Nanobody replacements at an isochorismatase surface

The target is an isochorismatase from Oscillospiraceae: MPDHNALLVIELQNDFLWEQRKEKFPYPTEALIQAVNAEIDARSADGWDVIYIAQIFPDTPSNHIIFDFCIEGTEGAKLYSGLHVASELYFEKNVADTFLAKDFAAFMEQQGYSHIELCGTDEAGSIAATAKGALKTGAAVSIRKNCVASRFPANKLAPIRYELKTLGVQYV

The starting nanobody, numbered sequentially along its chain: QVQLQESGGGLVQPGGSLRLSCAASGSLLSLYIVGWYRQPPGKQREWVATIDDYGGTYYADSVKGRFAISRDNAKNTVYLQMNDLKPEDTAVYYCNADLDKDESWGQGTQVTVSS

All structures and binding effects here are computed, and none has been tested by experiment.

1. Problem: How does the starting nanobody fare with phenylalanine in place of Lys101 and glutamine in place of Asp102, both in CDR3? Solution: Predicted binding is greatly reduced, with no reliable pose. Lys101 lay against target Pro58, and Asp102 formed a salt bridge with target Lys102. Neutral glutamine cannot keep that charge pairing, which may contribute.

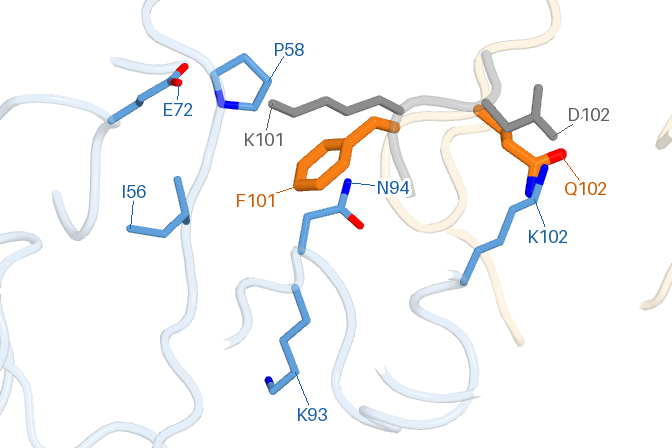
Phe101 and Gln102 overlaid on the earlier pose near target Pro58 and Lys102, with old side chains gray, new ones orange and target residues blue. The close-ups each come from a single predicted structure, whose polar contacts are dashed; the text counts only contacts that most of the models share.

2. Problem: What follows from methionine in place of Thr50 and tyrosine in place of Asp53, in CDR2? Solution: Predicted binding is sharply reduced, and placement becomes uncertain. Thr50 touched target Ile66, while Asp53 met target Val95 and hydrogen-bonded to the Ala96 backbone. The larger side chains may not fit.

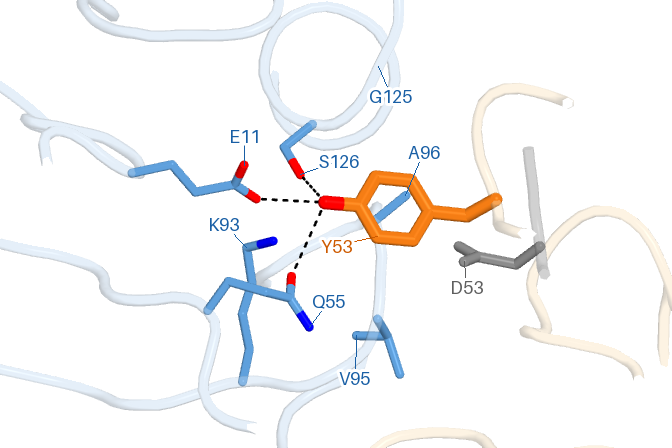
Tyrosine in place of Asp53, near target Val95 and Ala96.

3. Problem: What about tryptophan in place of CDR1's Leu31 and leucine in place of CDR2's Tyr58? Solution: This mutant has no dependable pose and much reduced predicted binding. Leu31 touched target Leu100, and Tyr58 covered target Ile66 and Phe67. Either added bulk or the lost ring could be responsible.

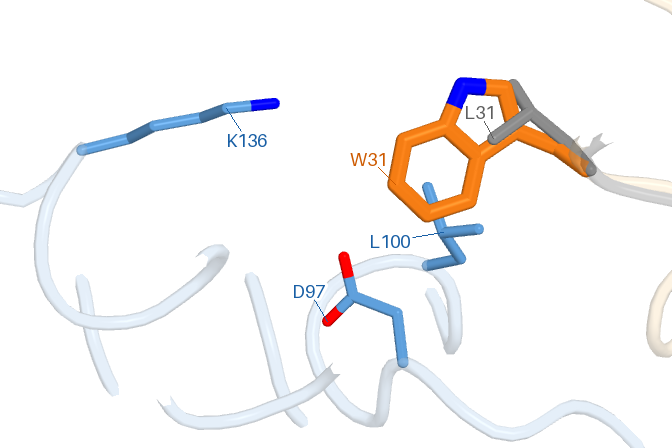
Tryptophan in place of Leu31, overlaid on the earlier pose near target Leu100.

4. Problem: How does a mutant with isoleucine in place of Leu31, leucine in place of Ile33 and threonine in place of Tyr54 compare? Solution: Predicted binding is strongly reduced, without a settled pose. Tyr54 only grazed target Arg151, but Ile33, in CDR1, nestled against target Phe67, Asn94 and Val95. Even a change in branching may matter there.

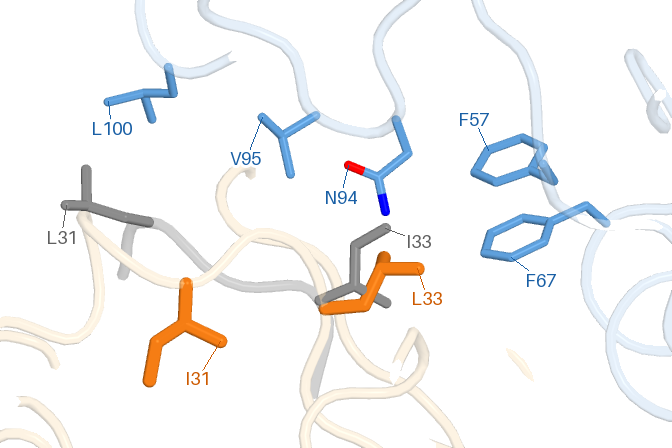
Ile31 and Leu33 overlaid on the earlier pose near target Phe67, Val95 and Leu100.

5. Problem: What happens with aspartate in place of Leu31 and phenylalanine in place of CDR3's Asp98? Solution: Predicted binding is greatly improved, and this mutant becomes the current lead. Asp31 keeps the contact with target Leu100. Asp98 only brushed target Asn94 and Val95, whereas Phe98 rests against Asn94, which the nanobody's Ile33 no longer touches. The ring may fill space better, though neither replacement is tested alone.

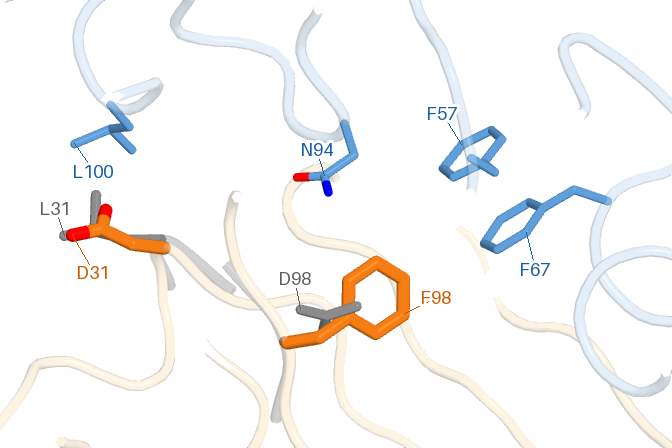
Asp31 and Phe98 with target Asn94 and Leu100.

6. Problem: How does the current lead respond to aspartate in place of Tyr58 and glutamate in place of Lys101? Solution: Predicted binding is heavily reduced, and no reliable pose emerges. In the current lead, Lys101 forms a salt bridge with target Asp103, which glutamate would probably repel. Aspartate also seems a poor partner for the target's nonpolar Ile66 and Phe67.

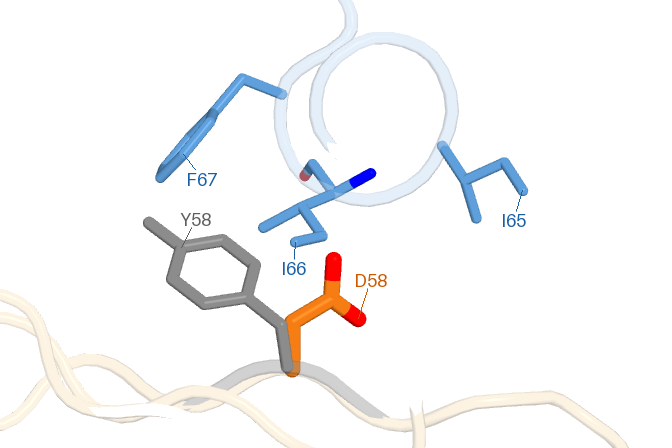
Aspartate in place of Tyr58, overlaid on the earlier pose near target Ile66 and Phe67.

7. Problem: What results from threonine in place of Tyr54 and phenylalanine in place of CDR3's Asp100? Solution: The result is much reduced predicted binding. In the current lead, Tyr54 touches target Ala124 and Gly125 and hydrogen-bonds to the Ala124 backbone; threonine merely skims target Ala96. Phe100 spreads onto target Lys93, Val95 and Leu100 but loses aspartate's hydrogen bond to the target's Lys102 backbone. Broader packing apparently cannot offset these losses.

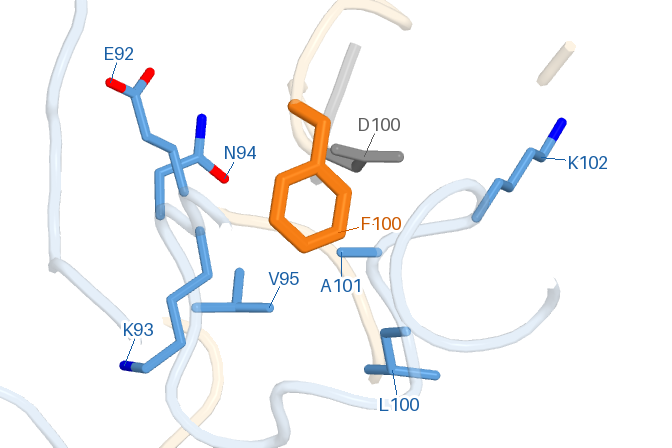
Phenylalanine in place of Asp100, among target Lys93, Asn94, Leu100 and Lys102.

8. Problem: What about glutamate in place of Asp31, asparagine in place of Thr50 and tyrosine in place of Asp100? Solution: Predicted binding is severely reduced, leaving the pose unresolved. The original residues touched target Leu100, Ile66 and Ala101, respectively. Tyrosine may fail to reproduce Asp100's bond to the target backbone, and asparagine lacks threonine's methyl group for nonpolar packing.

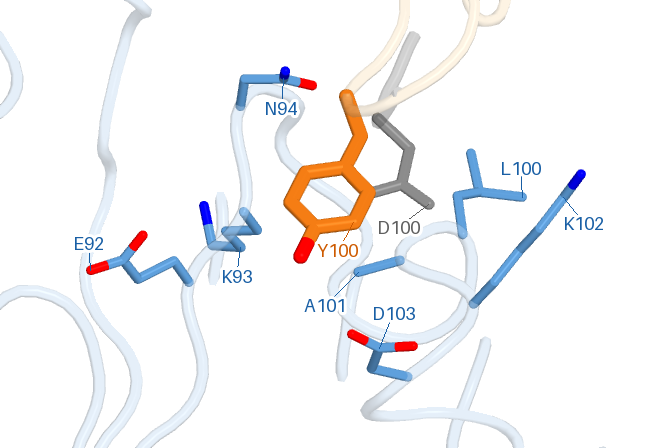
Tyrosine in place of Asp100, overlaid on the earlier pose near target Ala101 and Lys102.

9. Problem: How does a mutant fare with threonine in place of Asp52 and tryptophan in place of Tyr54 in CDR2, plus valine in place of Leu99 in CDR3? Solution: Predicted binding is improved, making this the current lead. Asp52 had no steady partner, whereas Thr52 meets target Phe67. Trp54 packs against target Phe57, giving up tyrosine's contacts around Ala124. Val99 retains leucine's contacts with target Val95 and Leu100. Better coverage of the target's aromatic rings plausibly explains the joint gain.

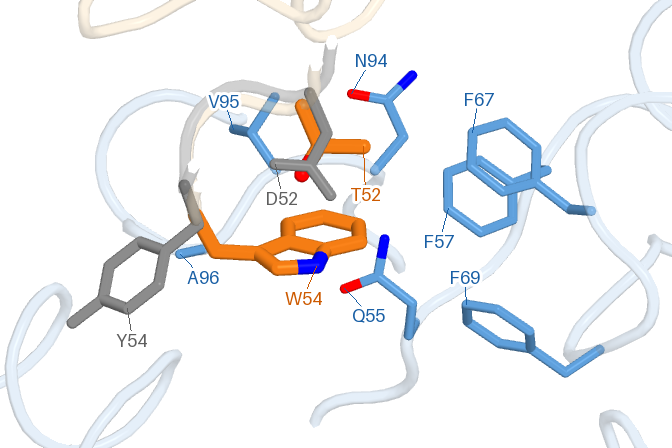
Thr52 and Trp54 with target Phe57 and Phe67.

10. Problem: What follows from arginine in place of Ile33, tyrosine in place of Phe98 and asparagine in place of Asp100? Solution: Predicted binding is greatly reduced. Arg33 gains a hydrogen bond to target Asn63 and keeps Phe67 but loses Val95. Tyr98 adds contact with target Pro58. Asn100 bonds to the target backbone at Asn94 and Leu100 instead of Lys102, and the nanobody's Lys101 loses its salt bridge. The new contacts seem not to repay those lost.

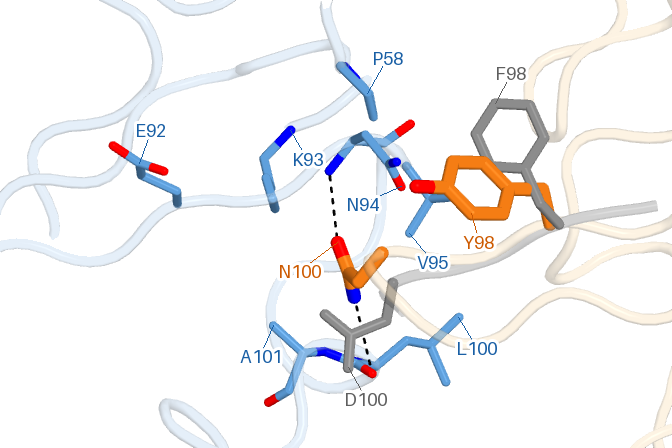
Tyr98 and Asn100 with target Pro58, Asn94 and Leu100.

11. Problem: What happens with glutamate in place of Asp53 and asparagine in place of Tyr58? Solution: A large reduction in predicted binding follows. Glu53 preserves aspartate's contacts. Asn58 hydrogen-bonds to the target's Ile66 backbone but gives up packing against Ile66 and Phe67. Target Phe67 also loses the nanobody's Thr52, while gaining Phe98. A hydrogen bond appears a poor exchange for the ring's nonpolar surface.

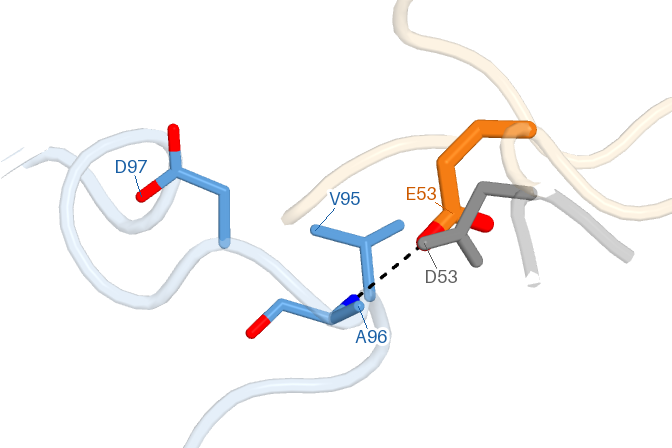
Glutamate in place of Asp53, near target Val95 and Ala96.

12. Problem: How do threonine in place of Tyr58 and asparagine in place of Lys101 affect the current lead? Solution: Predicted binding is reduced. Thr58 scarcely reaches target Ile66, and neither it nor Thr52 contacts target Phe67. Asn101 has no steady partner, so the salt bridge to target Asp103 disappears. Both losses may count.

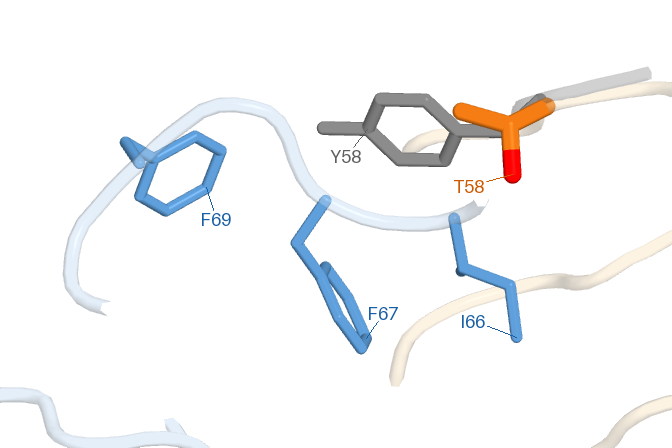
Threonine in place of Tyr58, beside target Ile66 and Phe67.

13. Problem: What about leucine in place of Thr52, tryptophan in place of Tyr58 and glycine in place of Phe98? Solution: Predicted binding is much reduced. Leu52 still meets target Phe67, and Trp58 still covers target Ile66 and Phe67. Gly98 loses the packing against target Asn94 and may loosen CDR3, making it the likeliest cause, though crowding by the larger residues remains possible.

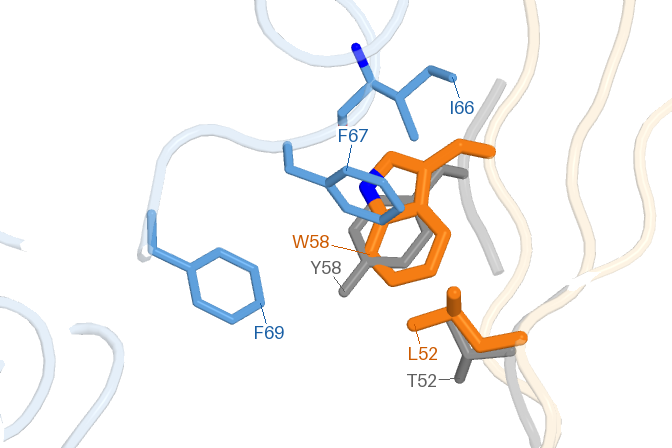
Leu52 and Trp58 with target Ile66 and Phe67.

14. Problem: What results from leucine in place of Asp31 and tyrosine in place of Trp54? Solution: Restoring these starting residues leaves predicted binding reduced. Either residue at position 31 touches target Leu100, so contacts reveal no preference there. Tyr54 now finds no stable partner, suggesting that tryptophan's reach to target Phe57 is useful.

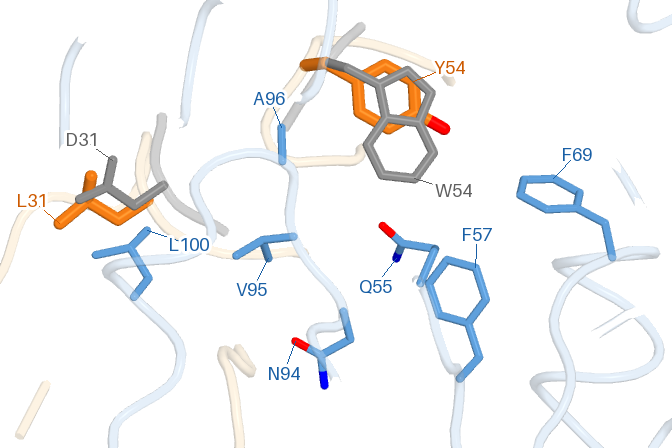
Leu31 and Tyr54 with target Phe57 and Leu100.

15. Problem: How does the current lead fare with leucine in place of Asp53 and histidine in place of Tyr58? Solution: Predicted binding is sharply reduced, with no trustworthy pose. Leucine's side chain cannot hydrogen-bond to the target's Ala96 backbone, and histidine's smaller, more polar ring may cover target Ile66 and Phe67 poorly.

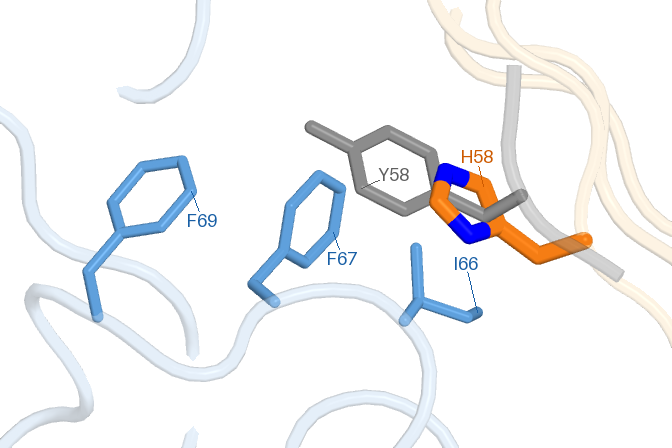
Histidine in place of Tyr58, near target Ile66 and Phe67.

16. Problem: What follows from glutamate in place of Asp53, isoleucine in place of Val99 and phenylalanine in place of Asp100? Solution: The mutant shows greatly reduced predicted binding and uncertain placement. All these side chains grow, possibly crowding the target stretch from Val95 to Ala101. Phenylalanine also lacks the carboxylate that suits the target's Lys102 backbone.

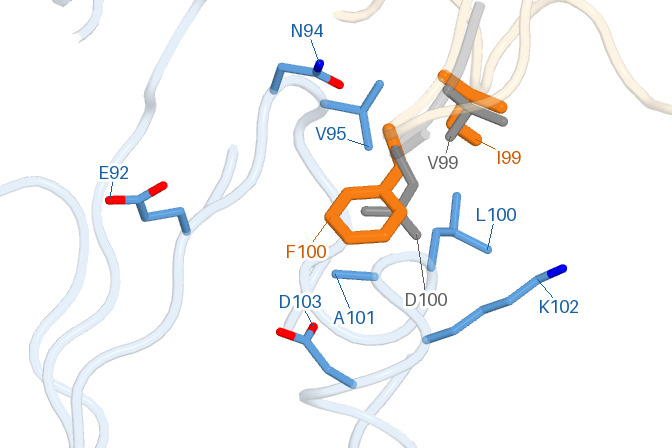
Ile99 and Phe100 with target Val95, Leu100 and Lys102.

17. Problem: What happens with arginine in place of Asp53, proline in place of Tyr58 and asparagine in place of Asp102? Solution: Predicted binding is strongly reduced, and the pose is unreliable. Arginine reverses the charge beside target Ala96, proline removes the aromatic cover over target Ile66 and Phe67, and asparagine cannot form a salt bridge with target Lys102. Any could contribute.

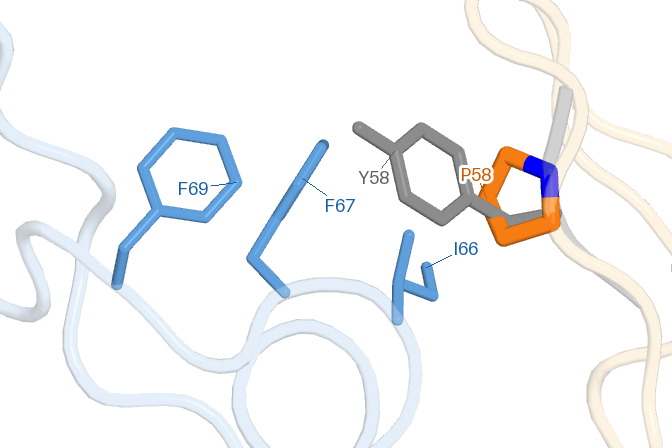
Proline in place of Tyr58, overlaid on the earlier pose near target Ile66 and Phe67.

The best design overall is mutant 9, which carries Asp31, Thr52, Trp54, Phe98 and Val99. Its modeled interface is confident, and its predicted binding is greatly improved over the start.

Its sequence is: QVQLQESGGGLVQPGGSLRLSCAASGSLLSDYIVGWYRQPPGKQREWVATITDWGGTYYADSVKGRFAISRDNAKNTVYLQMNDLKPEDTAVYYCNAFVDKDESWGQGTQVTVSS

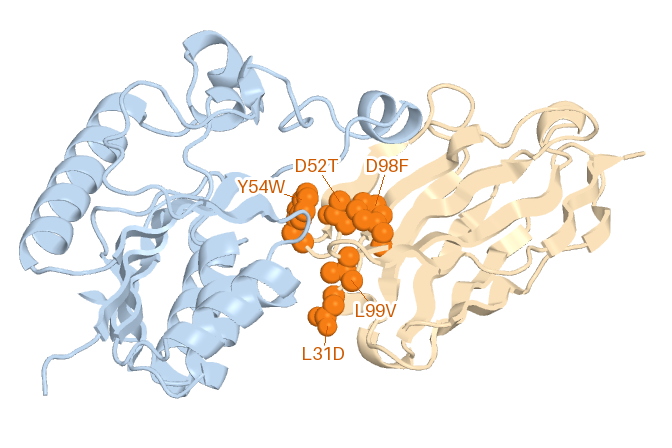
The final complex, with the target pale blue, the nanobody pale orange and side chains that differ from the start as orange spheres.

The predictions favor nonpolar coverage of the target's Ile65, Ile66, Phe67 and Phe57. The nanobody supplies this through framework Trp47, compact Thr50 and Thr52, and aromatic Trp54 and Tyr58. Along target Asn94, Val95 and Leu100, they favor the nanobody's Phe98 ring and branched Ile33 and Val99, with Asp31 alongside.

The favored polar contacts come from the nanobody's Asp53 and Asp100, which hydrogen-bond to the target backbone at Ala96 and Lys102. Its Lys101 and Asp102 complement the charges of target Asp103 and Lys102, respectively.

The predictions discourage replacing Tyr58, putting bulky residues at nanobody positions 53 or 100, stripping the ring from position 98, and neutralizing or reversing the CDR3 charges at 100 to 102. Because every mutant combines replacements, each of these preferences remains an inference.